A glutamate sits between a leucine and a proline, a charged side chain in a largely nonpolar stretch of surface. It belongs to our target, the tRNA-binding domain of methionine-tRNA ligase from Methanothrix thermoacetophila, and our binder is an antibody Fv.

Target sequence: QFKALDLRVGTVLEAERIKGSDKLLRLIVDIGEKRQIVAGIAKMYKPEELVGRQVVVVANLEPVKIFGVESRGMLLAADINGDAVLLKPDKEVPAGCGIR

Starting design: VH: QVQLVQSGAEVKKPGASVKVSCKASGYTFILNVIHWVRQAPGQGLEWMGRIIIYLDLTKYAPRLQDRVTMTRDTSTSTVYMELSSLRSEDTAVYYCARGRDKRESIAYWGQGTTVTVSS VL: DVVMTQSPLSLPVTLGQPASISCKSSQSLLDSDGYTKLNWFQQRPGQSPRRLIYEASNLDSGVPDRFSGSGSGTDFTLKISRVEAEDVGVYYCMQNLDEVWTFGQGTRLEIK

This is the structural model for those sequences.
Amino acid sequence: QFKALDLRVGTVLEAERIKGSDKLLRLIVDIGEKRQIVAGIAKMYKPEELVGRQVVVVANLEPVKIFGVESRGMLLAADINGDAVLLKPDKEVPAGCGIR
Amino acid sequence: QVQLVQSGAEVKKPGASVKVSCKASGYTFILNVIHWVRQAPGQGLEWMGRIIIYLDLTKYAPRLQDRVTMTRDTSTSTVYMELSSLRSEDTAVYYCARGRDKRESIAYWGQGTTVTVSS
Amino acid sequence: DVVMTQSPLSLPVTLGQPASISCKSSQSLLDSDGYTKLNWFQQRPGQSPRRLIYEASNLDSGVPDRFSGSGSGTDFTLKISRVEAEDVGVYYCMQNLDEVWTFGQGTRLEIK
Repeated sequence: QFKALDLRVGTVLEAERIKGSDKLLRLIVDIGEKRQIVAGIAKMYKPEELVGRQVVVVANLEPVKIFGVESRGMLLAADINGDAVLLKPDKEVPAGCGIR
Repeated sequence: QVQLVQSGAEVKKPGASVKVSCKASGYTFILNVIHWVRQAPGQGLEWMGRIIIYLDLTKYAPRLQDRVTMTRDTSTSTVYMELSSLRSEDTAVYYCARGRDKRESIAYWGQGTTVTVSS
Repeated sequence: DVVMTQSPLSLPVTLGQPASISCKSSQSLLDSDGYTKLNWFQQRPGQSPRRLIYEASNLDSGVPDRFSGSGSGTDFTLKISRVEAEDVGVYYCMQNLDEVWTFGQGTRLEIK
């Protein structure tokens, strides 16, 4: 399954809350191209702390619409009792780097 | 290969609840979006709702919103659809189907679960 | 909710002849990215539904090329160029533009 996923490092360009949801953020993430991603991380992260942060993106997912917003990816996170703590590279790398 | 295997037929009385399971095969369970569609005898297809697994996020058809609940159990790769306060008109075949195909469509369907509500 | 209206609801067709099914939506199904969110499904007697067409005109894998879809905006058509015995069943259009999906009423195709 790991080999079937296209994992990329992304840099968050924009982040904002989604109207009608306490749990979801809308992100624009640079993975070598811009990707809109809806992530369930609002409990753990405020939008302003995410801009400029590197994240790990599953880039080969079919889109899905959530609260009227199309999501074309998923952020990887450690699951701590239902709370999501984002994964990132240990050192800064170019946006769009693959993961092996 | 994607497979959706549903639980067996149910016979219920009015006012009861039914919980239908849909087991998805594969290590990609958390990446799935699962939809539920029902079909009353001799009638058309009615979309009931869907659950986005990794977000544990549901959306239900407005007509059913007060009575339907969809949940998932990641340890068994199973989605559940529960319909409460059953009426005779809830007699139907209930299907689960995998979404997120060709952007947002569905292509893979379970075999269906017959639920009969009779007094 | 987007209302999907099919016509005809019953379609008897002579074997080997063409068939045409109409589906109209209460609003445009064109999304902001230019995709038309209209699907066609076939349900043979006693079977689960099977997708035939996605995005109004794209034929799904393994579906015979005698099936085709066309249309845009609010008006859509499914055509079968030469009806075969195995085509008997009920055909549904479905919109996936909104988060709340809706099906048409279905069109029962019968030979004769």

Every structure and binding outcome here comes from computational prediction, and none has been measured. Binder residues carry HC or LC for heavy or light chain, and unprefixed residues, such as that glutamate, E62, are the target's. Numbering runs sequentially along each chain.

The site follows the loop from N60 to P63 into a strand bearing V64, K65 and I66, with M74 nearby. Each trial is compared with the reference, the best design so far, which is initially the starting design.

## Trial 1: HC K102H

Is HC K102H a neutral change as far as binding goes?

Result: Yes, it is predicted to be neutral. This CDR-H3 lysine only grazes E62, and histidine makes no lasting contact, so little seems to be at stake. The reference stays.

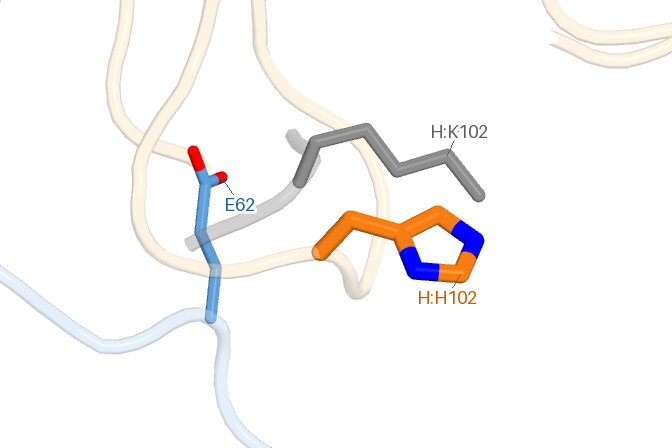
HC K102H beside E62, with the old side chain gray, the new one orange and target residues blue. These views use one predicted model apiece and draw its polar contacts as dashes; some don't hold up in repeat predictions, and the text doesn't count them.

## Trial 2: HC I52D

Should we consider HC I52D a downgrade from the reference?

Result: Yes, a severe predicted downgrade. The isoleucine in CDR-H2 rests against V64 and I66, whereas the aspartate variant cannot be placed reliably on the target. Burying a charge against two nonpolar side chains is the likely cost.

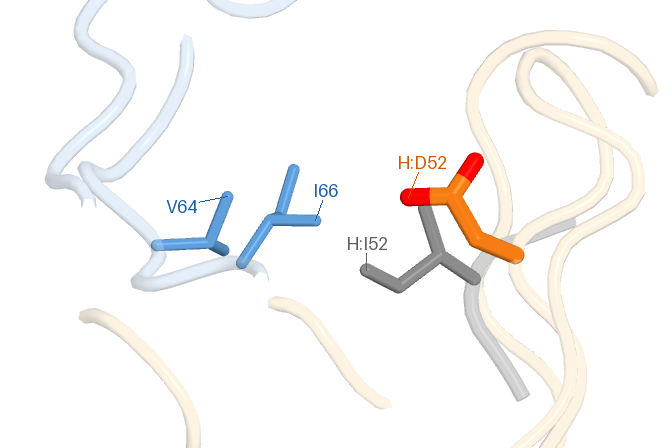
HC I52D with target V64 and I66.

## Trial 3: HC L55Q and HC L57V

Does a variant with HC L55Q and HC L57V retain, exceed or fall short of the reference's binding?

Result: It is predicted to fall far short. In CDR-H2, HC L55 covers L24 and A39 while HC L57 meets I66. With one made polar and the other shorter, no dependable binding arrangement emerges. Lost hydrophobic contact is plausible, though we cannot divide the blame.

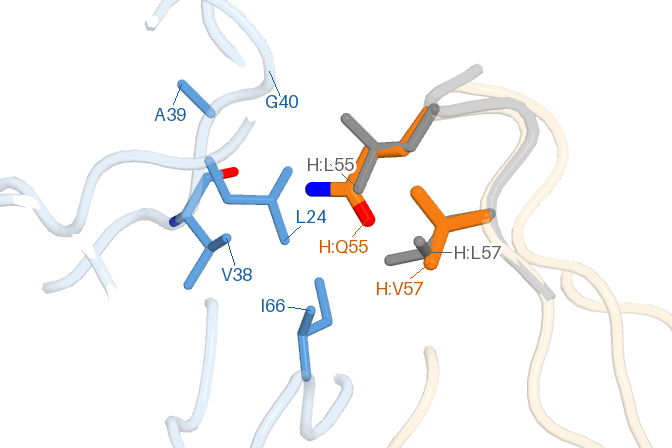
HC L55Q and HC L57V laid onto the reference's pose, near L24, V38, A39, G40 and I66.

## Trial 4: HC L31N and LC E99D

Do HC L31N and LC E99D together improve or worsen binding?

Result: They worsen predicted binding greatly. HC L31 in CDR-H1 lies against L61 and M74, while LC E99 in CDR-L3 lies along K65 and I66 and hydrogen-bonds to the F67 backbone. The variant's placement is uncertain. Asparagine may be too polar, aspartate too short, or both.

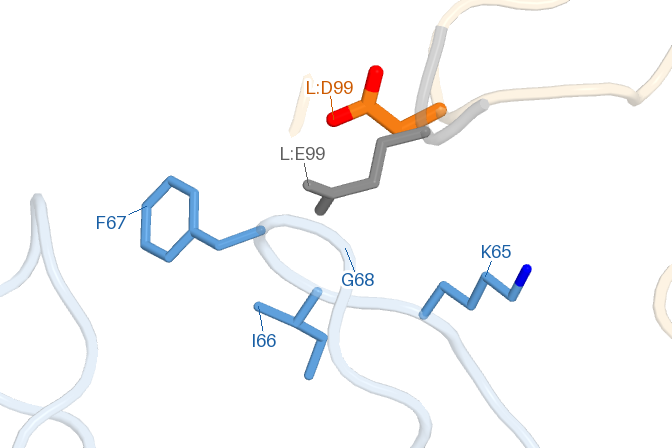
LC E99D with target K65, I66, F67 and G68.

## Trial 5: HC E104N

Does HC E104N retain less affinity than the reference?

Result: No, its predicted affinity is about the same. This CDR-H3 position trades contact with V64 for contact with P63, apparently an even exchange that does not depend on the charge. We keep the glutamate.

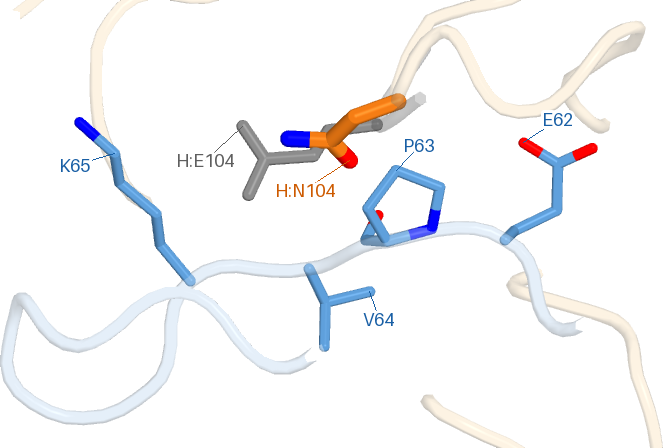
HC E104N beside the target stretch from E62 to K65.

## Trial 6: HC Y54H and HC R103I

Is the variant with HC Y54H and HC R103I a stronger binder?

Result: Yes, it is predicted to be much stronger. In CDR-H2, histidine keeps the tyrosine's contact with M74 and adds L61. In CDR-H3, isoleucine gives up the arginine's backbone hydrogen bond to E62 and only skims P63.

E62 finds new partners in CDR-H1: its backbone pairs with that of HC L31, and HC V33 both rests against it and offers a backbone hydrogen bond. This trial alone cannot apportion credit, and both substitutions enter the reference.

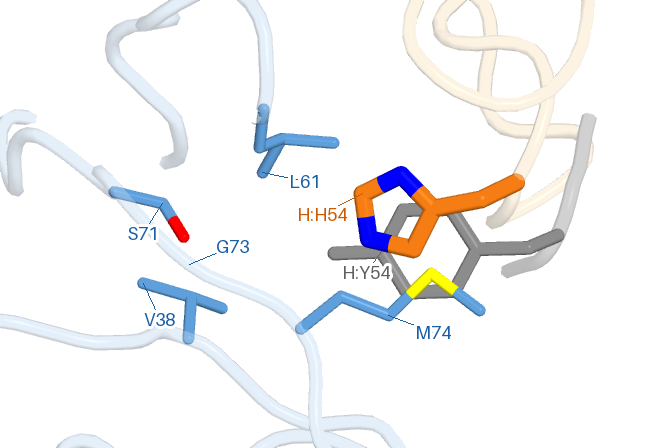
HC Y54H among target V38, L61, S71, G73 and M74.

## Trial 7: HC I30L

Is HC I30L neutral for binding?

Result: Yes, neutral in the prediction. Either side chain at this CDR-H1 position merely brushes L61. A salt bridge appears between HC R98 and E62 without evident benefit, and the reference is unchanged.

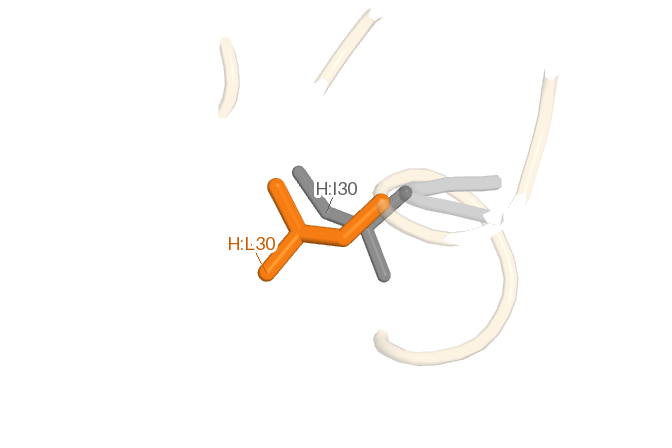
HC I30L, with no target residue close enough to be drawn.

## Trial 8: HC L31H

Would you call HC L31H a downgrade?

Result: Yes, a large one in predicted binding. The leucine now nestles against L5 and L61. Histidine keeps both and adds V58, but the backbone bond to E62 disappears, as does the packing of HC V33 on E62. The ring may push CDR-H1 out of register.

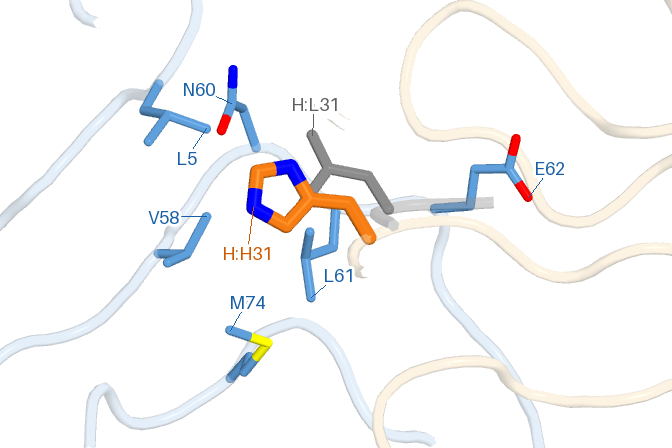
HC L31H among target L5, V58, N60, L61, E62 and M74.

## Trial 9: HC I103E and LC D98K

With HC I103E and LC D98K, does binding match, exceed or fall short of the reference?

Result: Computed binding falls far short. HC position 103 still only skims P63, and LC position 98, in CDR-L3, loses its faint contact with K65. HC L57 gains I66, but HC L31 loses its backbone bond to E62. Like charges near E62 or K65 could be responsible, though neither substitution is tested alone.

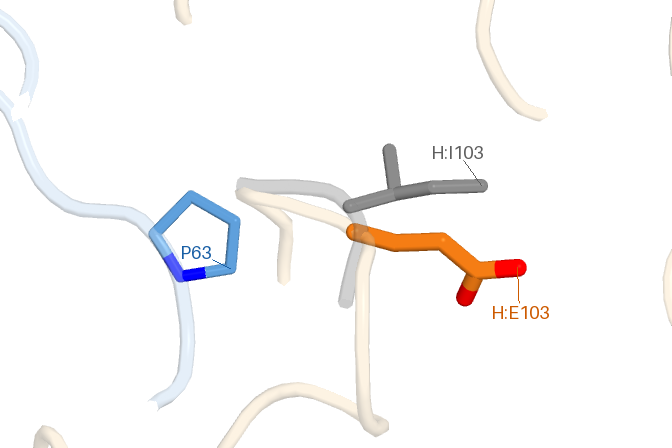
HC I103E beside target P63.

## Trial 10: HC T28I and HC I103T

Can you tell whether HC T28I with HC I103T improves or worsens binding?

Result: The pair worsens modelled binding. HC position 28 in CDR-H1, previously without a stable contact, reaches Q1, A4 and L5, and HC Y27 bonds to the N60 backbone. HC position 103 stays at the fringe of P63. The backbone bond between HC L31 and E62 is lost, which may outweigh the additions.

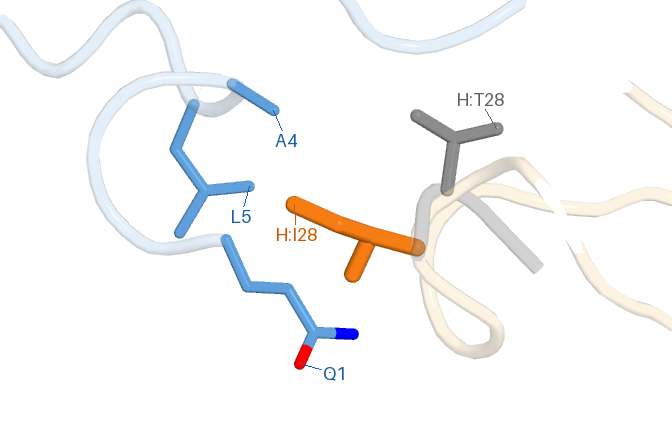
HC T28I with target Q1, A4 and L5.

## Trial 11: LC D98W

Does LC D98W hold less affinity than the reference?

Result: Yes, far less, as predicted. A glancing contact with K65 becomes a glancing contact with G68, and HC L57 gains I66. These contacts do not explain so large a drop, though losing a negative charge near K65 might contribute.

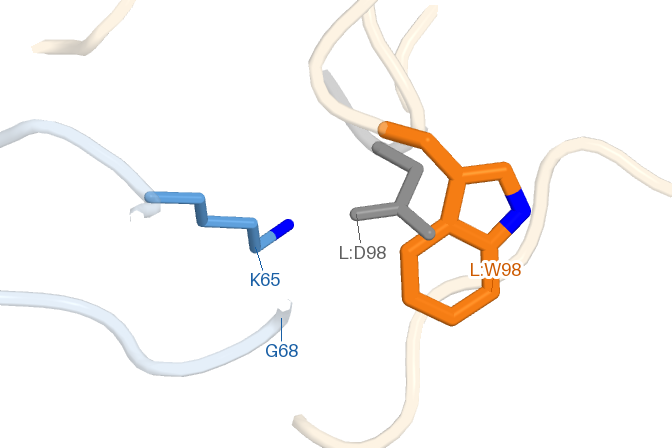
LC D98W with target K65 and G68.

## Trial 12: HC H54Y

Does HC H54Y make a stronger binder?

Result: No, it is predicted to be weaker. Tyrosine touches L61 and M74 just as histidine does, yet HC L31 and HC V33 both let go of E62. Since HC I103 remains, this isolates a benefit of histidine, whose smaller ring perhaps lets CDR-H1 settle against the target.

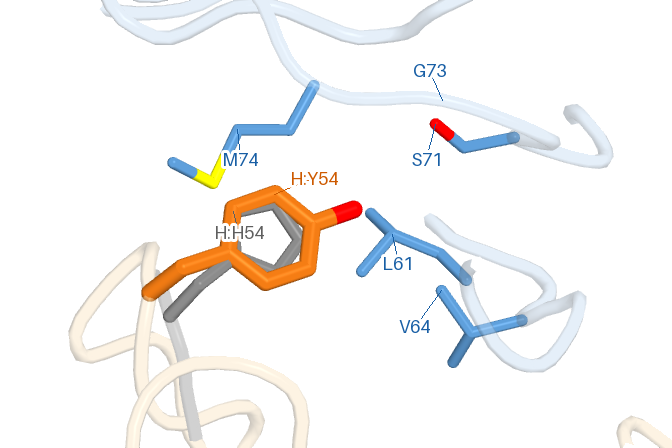
HC H54Y among target L61, V64, S71, G73 and M74.

## Trial 13: HC Y27Q and HC V33R

Taken together, are HC Y27Q and HC V33R neutral?

Result: No, these CDR-H1 substitutions are predicted to be detrimental. Glutamine drops a marginal contact with Q1. Arginine keeps V64 and bonds to the E62 backbone, but lacks the valine's packing on E62. HC L31 and HC G99 lose their backbone bonds to E62, and HC H54 leaves L61. Crowding by arginine is plausible but not isolated.

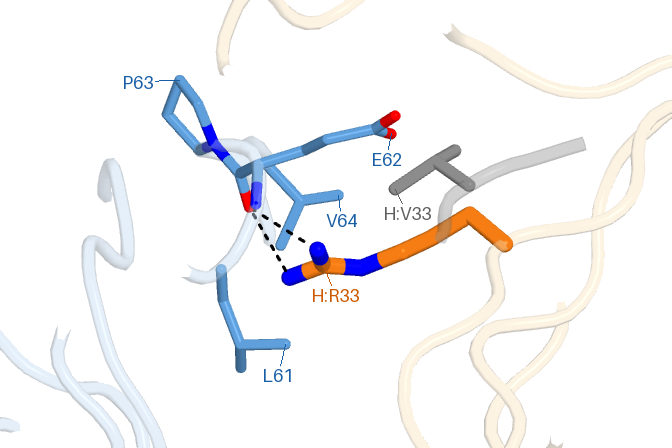
HC V33R beside target L61, E62, P63 and V64.

## Trial 14: HC I52V

Should HC I52V count as a downgrade?

Result: No, it is a predicted upgrade and joins the reference. Valine keeps V64 and releases I66, which HC L57 takes up, while HC I30 gains M74. Read alongside the aspartate variant, this suggests that the position needs a nonpolar side chain, with a smaller one letting its neighbours approach.

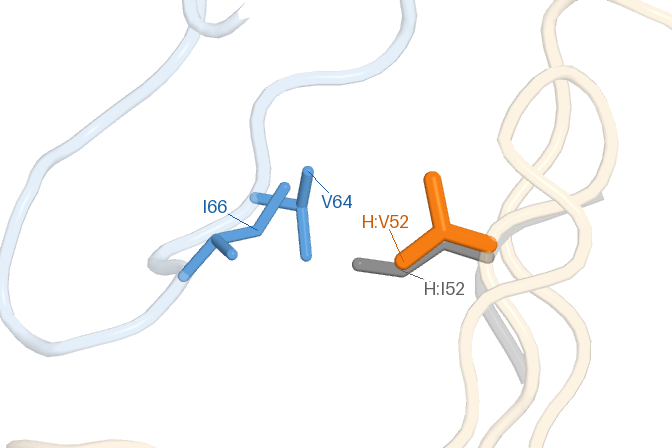
HC I52V with target V64 and I66.

## Trial 15: HC L55S and LC E99L

Does the combination of HC L55S and LC E99L equal, surpass or trail the reference?

Result: It trails far behind in predicted binding. In the reference, HC L55 only brushes V38, G40 and I66, while LC E99 contacts I66 and bonds to the F67 backbone. The variant has no trustworthy pose. A leucine side chain cannot hydrogen-bond, which may matter, but serine could share the blame.

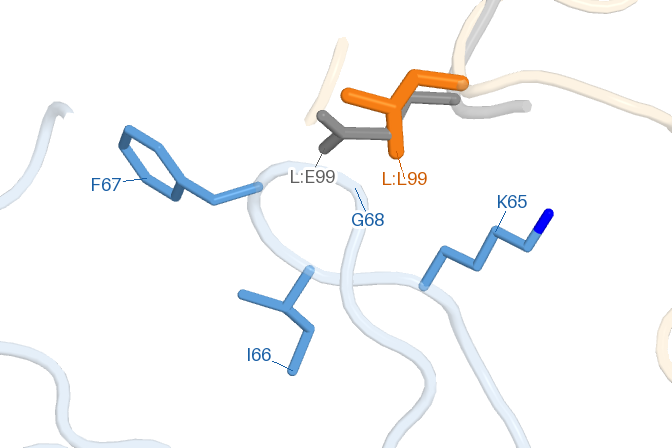
LC E99L with target K65, I66, F67 and G68.

## Trial 16: HC R50D and HC G99N

Is binding improved or worsened by HC R50D with HC G99N?

Result: It is predicted to worsen sharply. Aspartate in CDR-H2 loses the arginine's hydrogen bond to the K65 backbone. Asparagine in CDR-H3 leans on E62 without the glycine's backbone bond, and HC E104 leaves P63. A new bond from LC E99 to the G68 backbone apparently cannot compensate. Either substitution could be responsible.

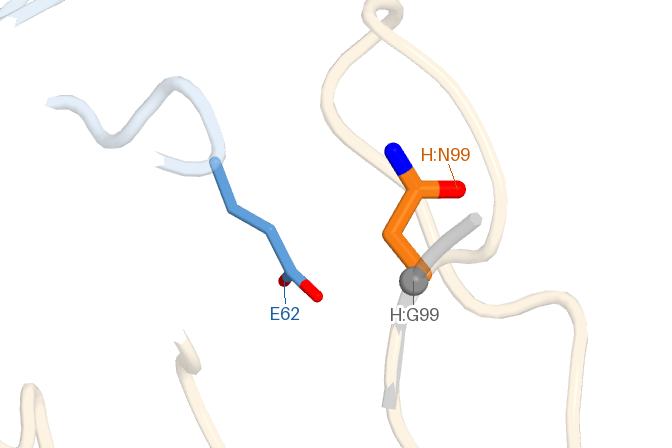
HC G99N beside target E62.

## Trial 17: HC R100D

Does HC R100D leave less affinity than the reference has?

Result: No, it is expected to hold more, and we carry it forward. Both side chains at this CDR-H3 position scarcely reach E62. HC N32 gains a hydrogen bond to E62, while HC G99 loses its own and HC Y27 leaves Q1. The effect seems indirect, and the contacts do not clearly explain it.

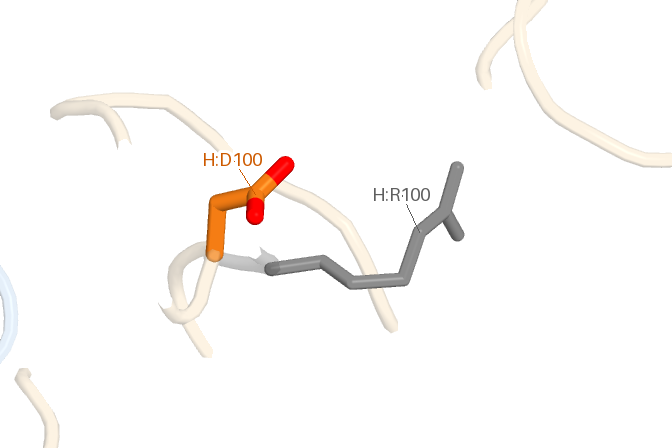
HC R100D, with no target residue near enough to be shown.

## Trial 18: HC L31Y

Is the HC L31Y variant a stronger binder?

Result: No, it is modelled as much weaker. Tyrosine keeps L5 and L61 and adds V58 and M74, but gives up N60 and the backbone bond to E62, although HC G99 regains its bond. As with histidine here, a ring seems to gain packing at the expense of backbone alignment.

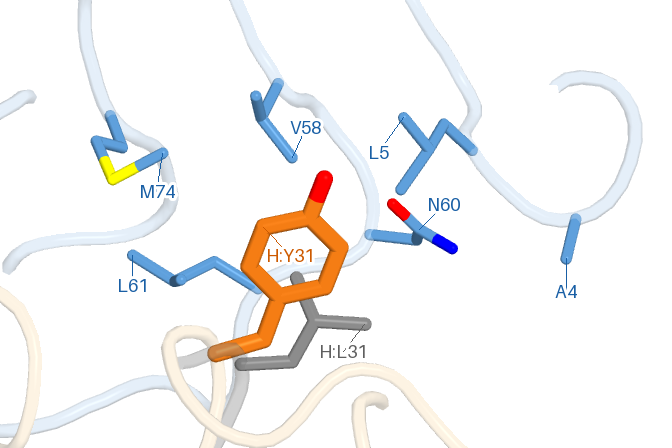
HC L31Y among target A4, L5, V58, N60, L61 and M74.

## What does this target want?

The best design overall is that of trial 17, carrying HC I52V, HC Y54H, HC R100D and HC R103I. It is predicted to bind far better than the start, with a confidently modelled interface.

Final design: VH: QVQLVQSGAEVKKPGASVKVSCKASGYTFILNVIHWVRQAPGQGLEWMGRIVIHLDLTKYAPRLQDRVTMTRDTSTSTVYMELSSLRSEDTAVYYCARGDDKIESIAYWGQGTTVTVSS VL: DVVMTQSPLSLPVTLGQPASISCKSSQSLLDSDGYTKLNWFQQRPGQSPRRLIYEASNLDSGVPDRFSGSGSGTDFTLKISRVEAEDVGVYYCMQNLDEVWTFGQGTRLEIK

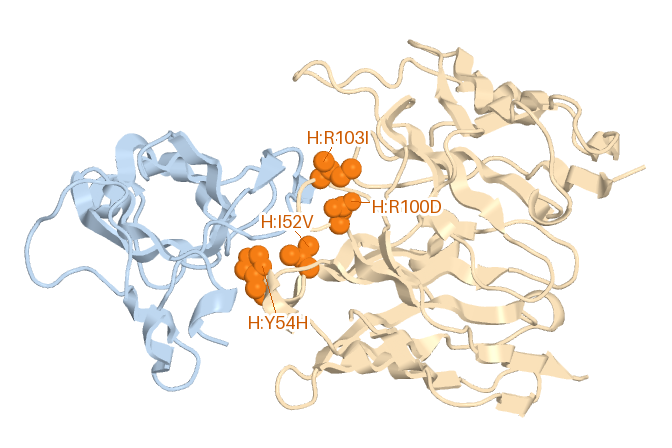
The whole final complex, with the target pale blue, the binder pale orange and side chains that differ from the start as orange spheres.

The predictions favor a CDR-H1 that holds E62 through hydrogen bonds from HC N32 and the backbones of HC L31 and HC V33. Around it they favor modestly sized side chains: leucine at HC 31 against L5 and L61, histidine at HC 54 against L61 and M74, and valine at HC 52 on V64, with HC L57 covering I66. At the periphery, aspartate is preferred to arginine at HC 100.

Along the strand, the favored design uses polar partners. HC R50, HC E104 and LC L97 hydrogen-bond with K65, LC D98 forms a salt bridge with it, and LC E99 reaches the F67 backbone. Their individual worth is less certain, since several change only in pairs and asparagine is tolerated at HC 104 in the starting design.

The predictions disfavor rings at HC 31, aspartate at HC 52 and tryptophan at LC 98. They also warn against trading the backbone bond between HC L31 and E62 for extra packing, since every variant that loses it has weaker predicted binding, whatever it gains elsewhere.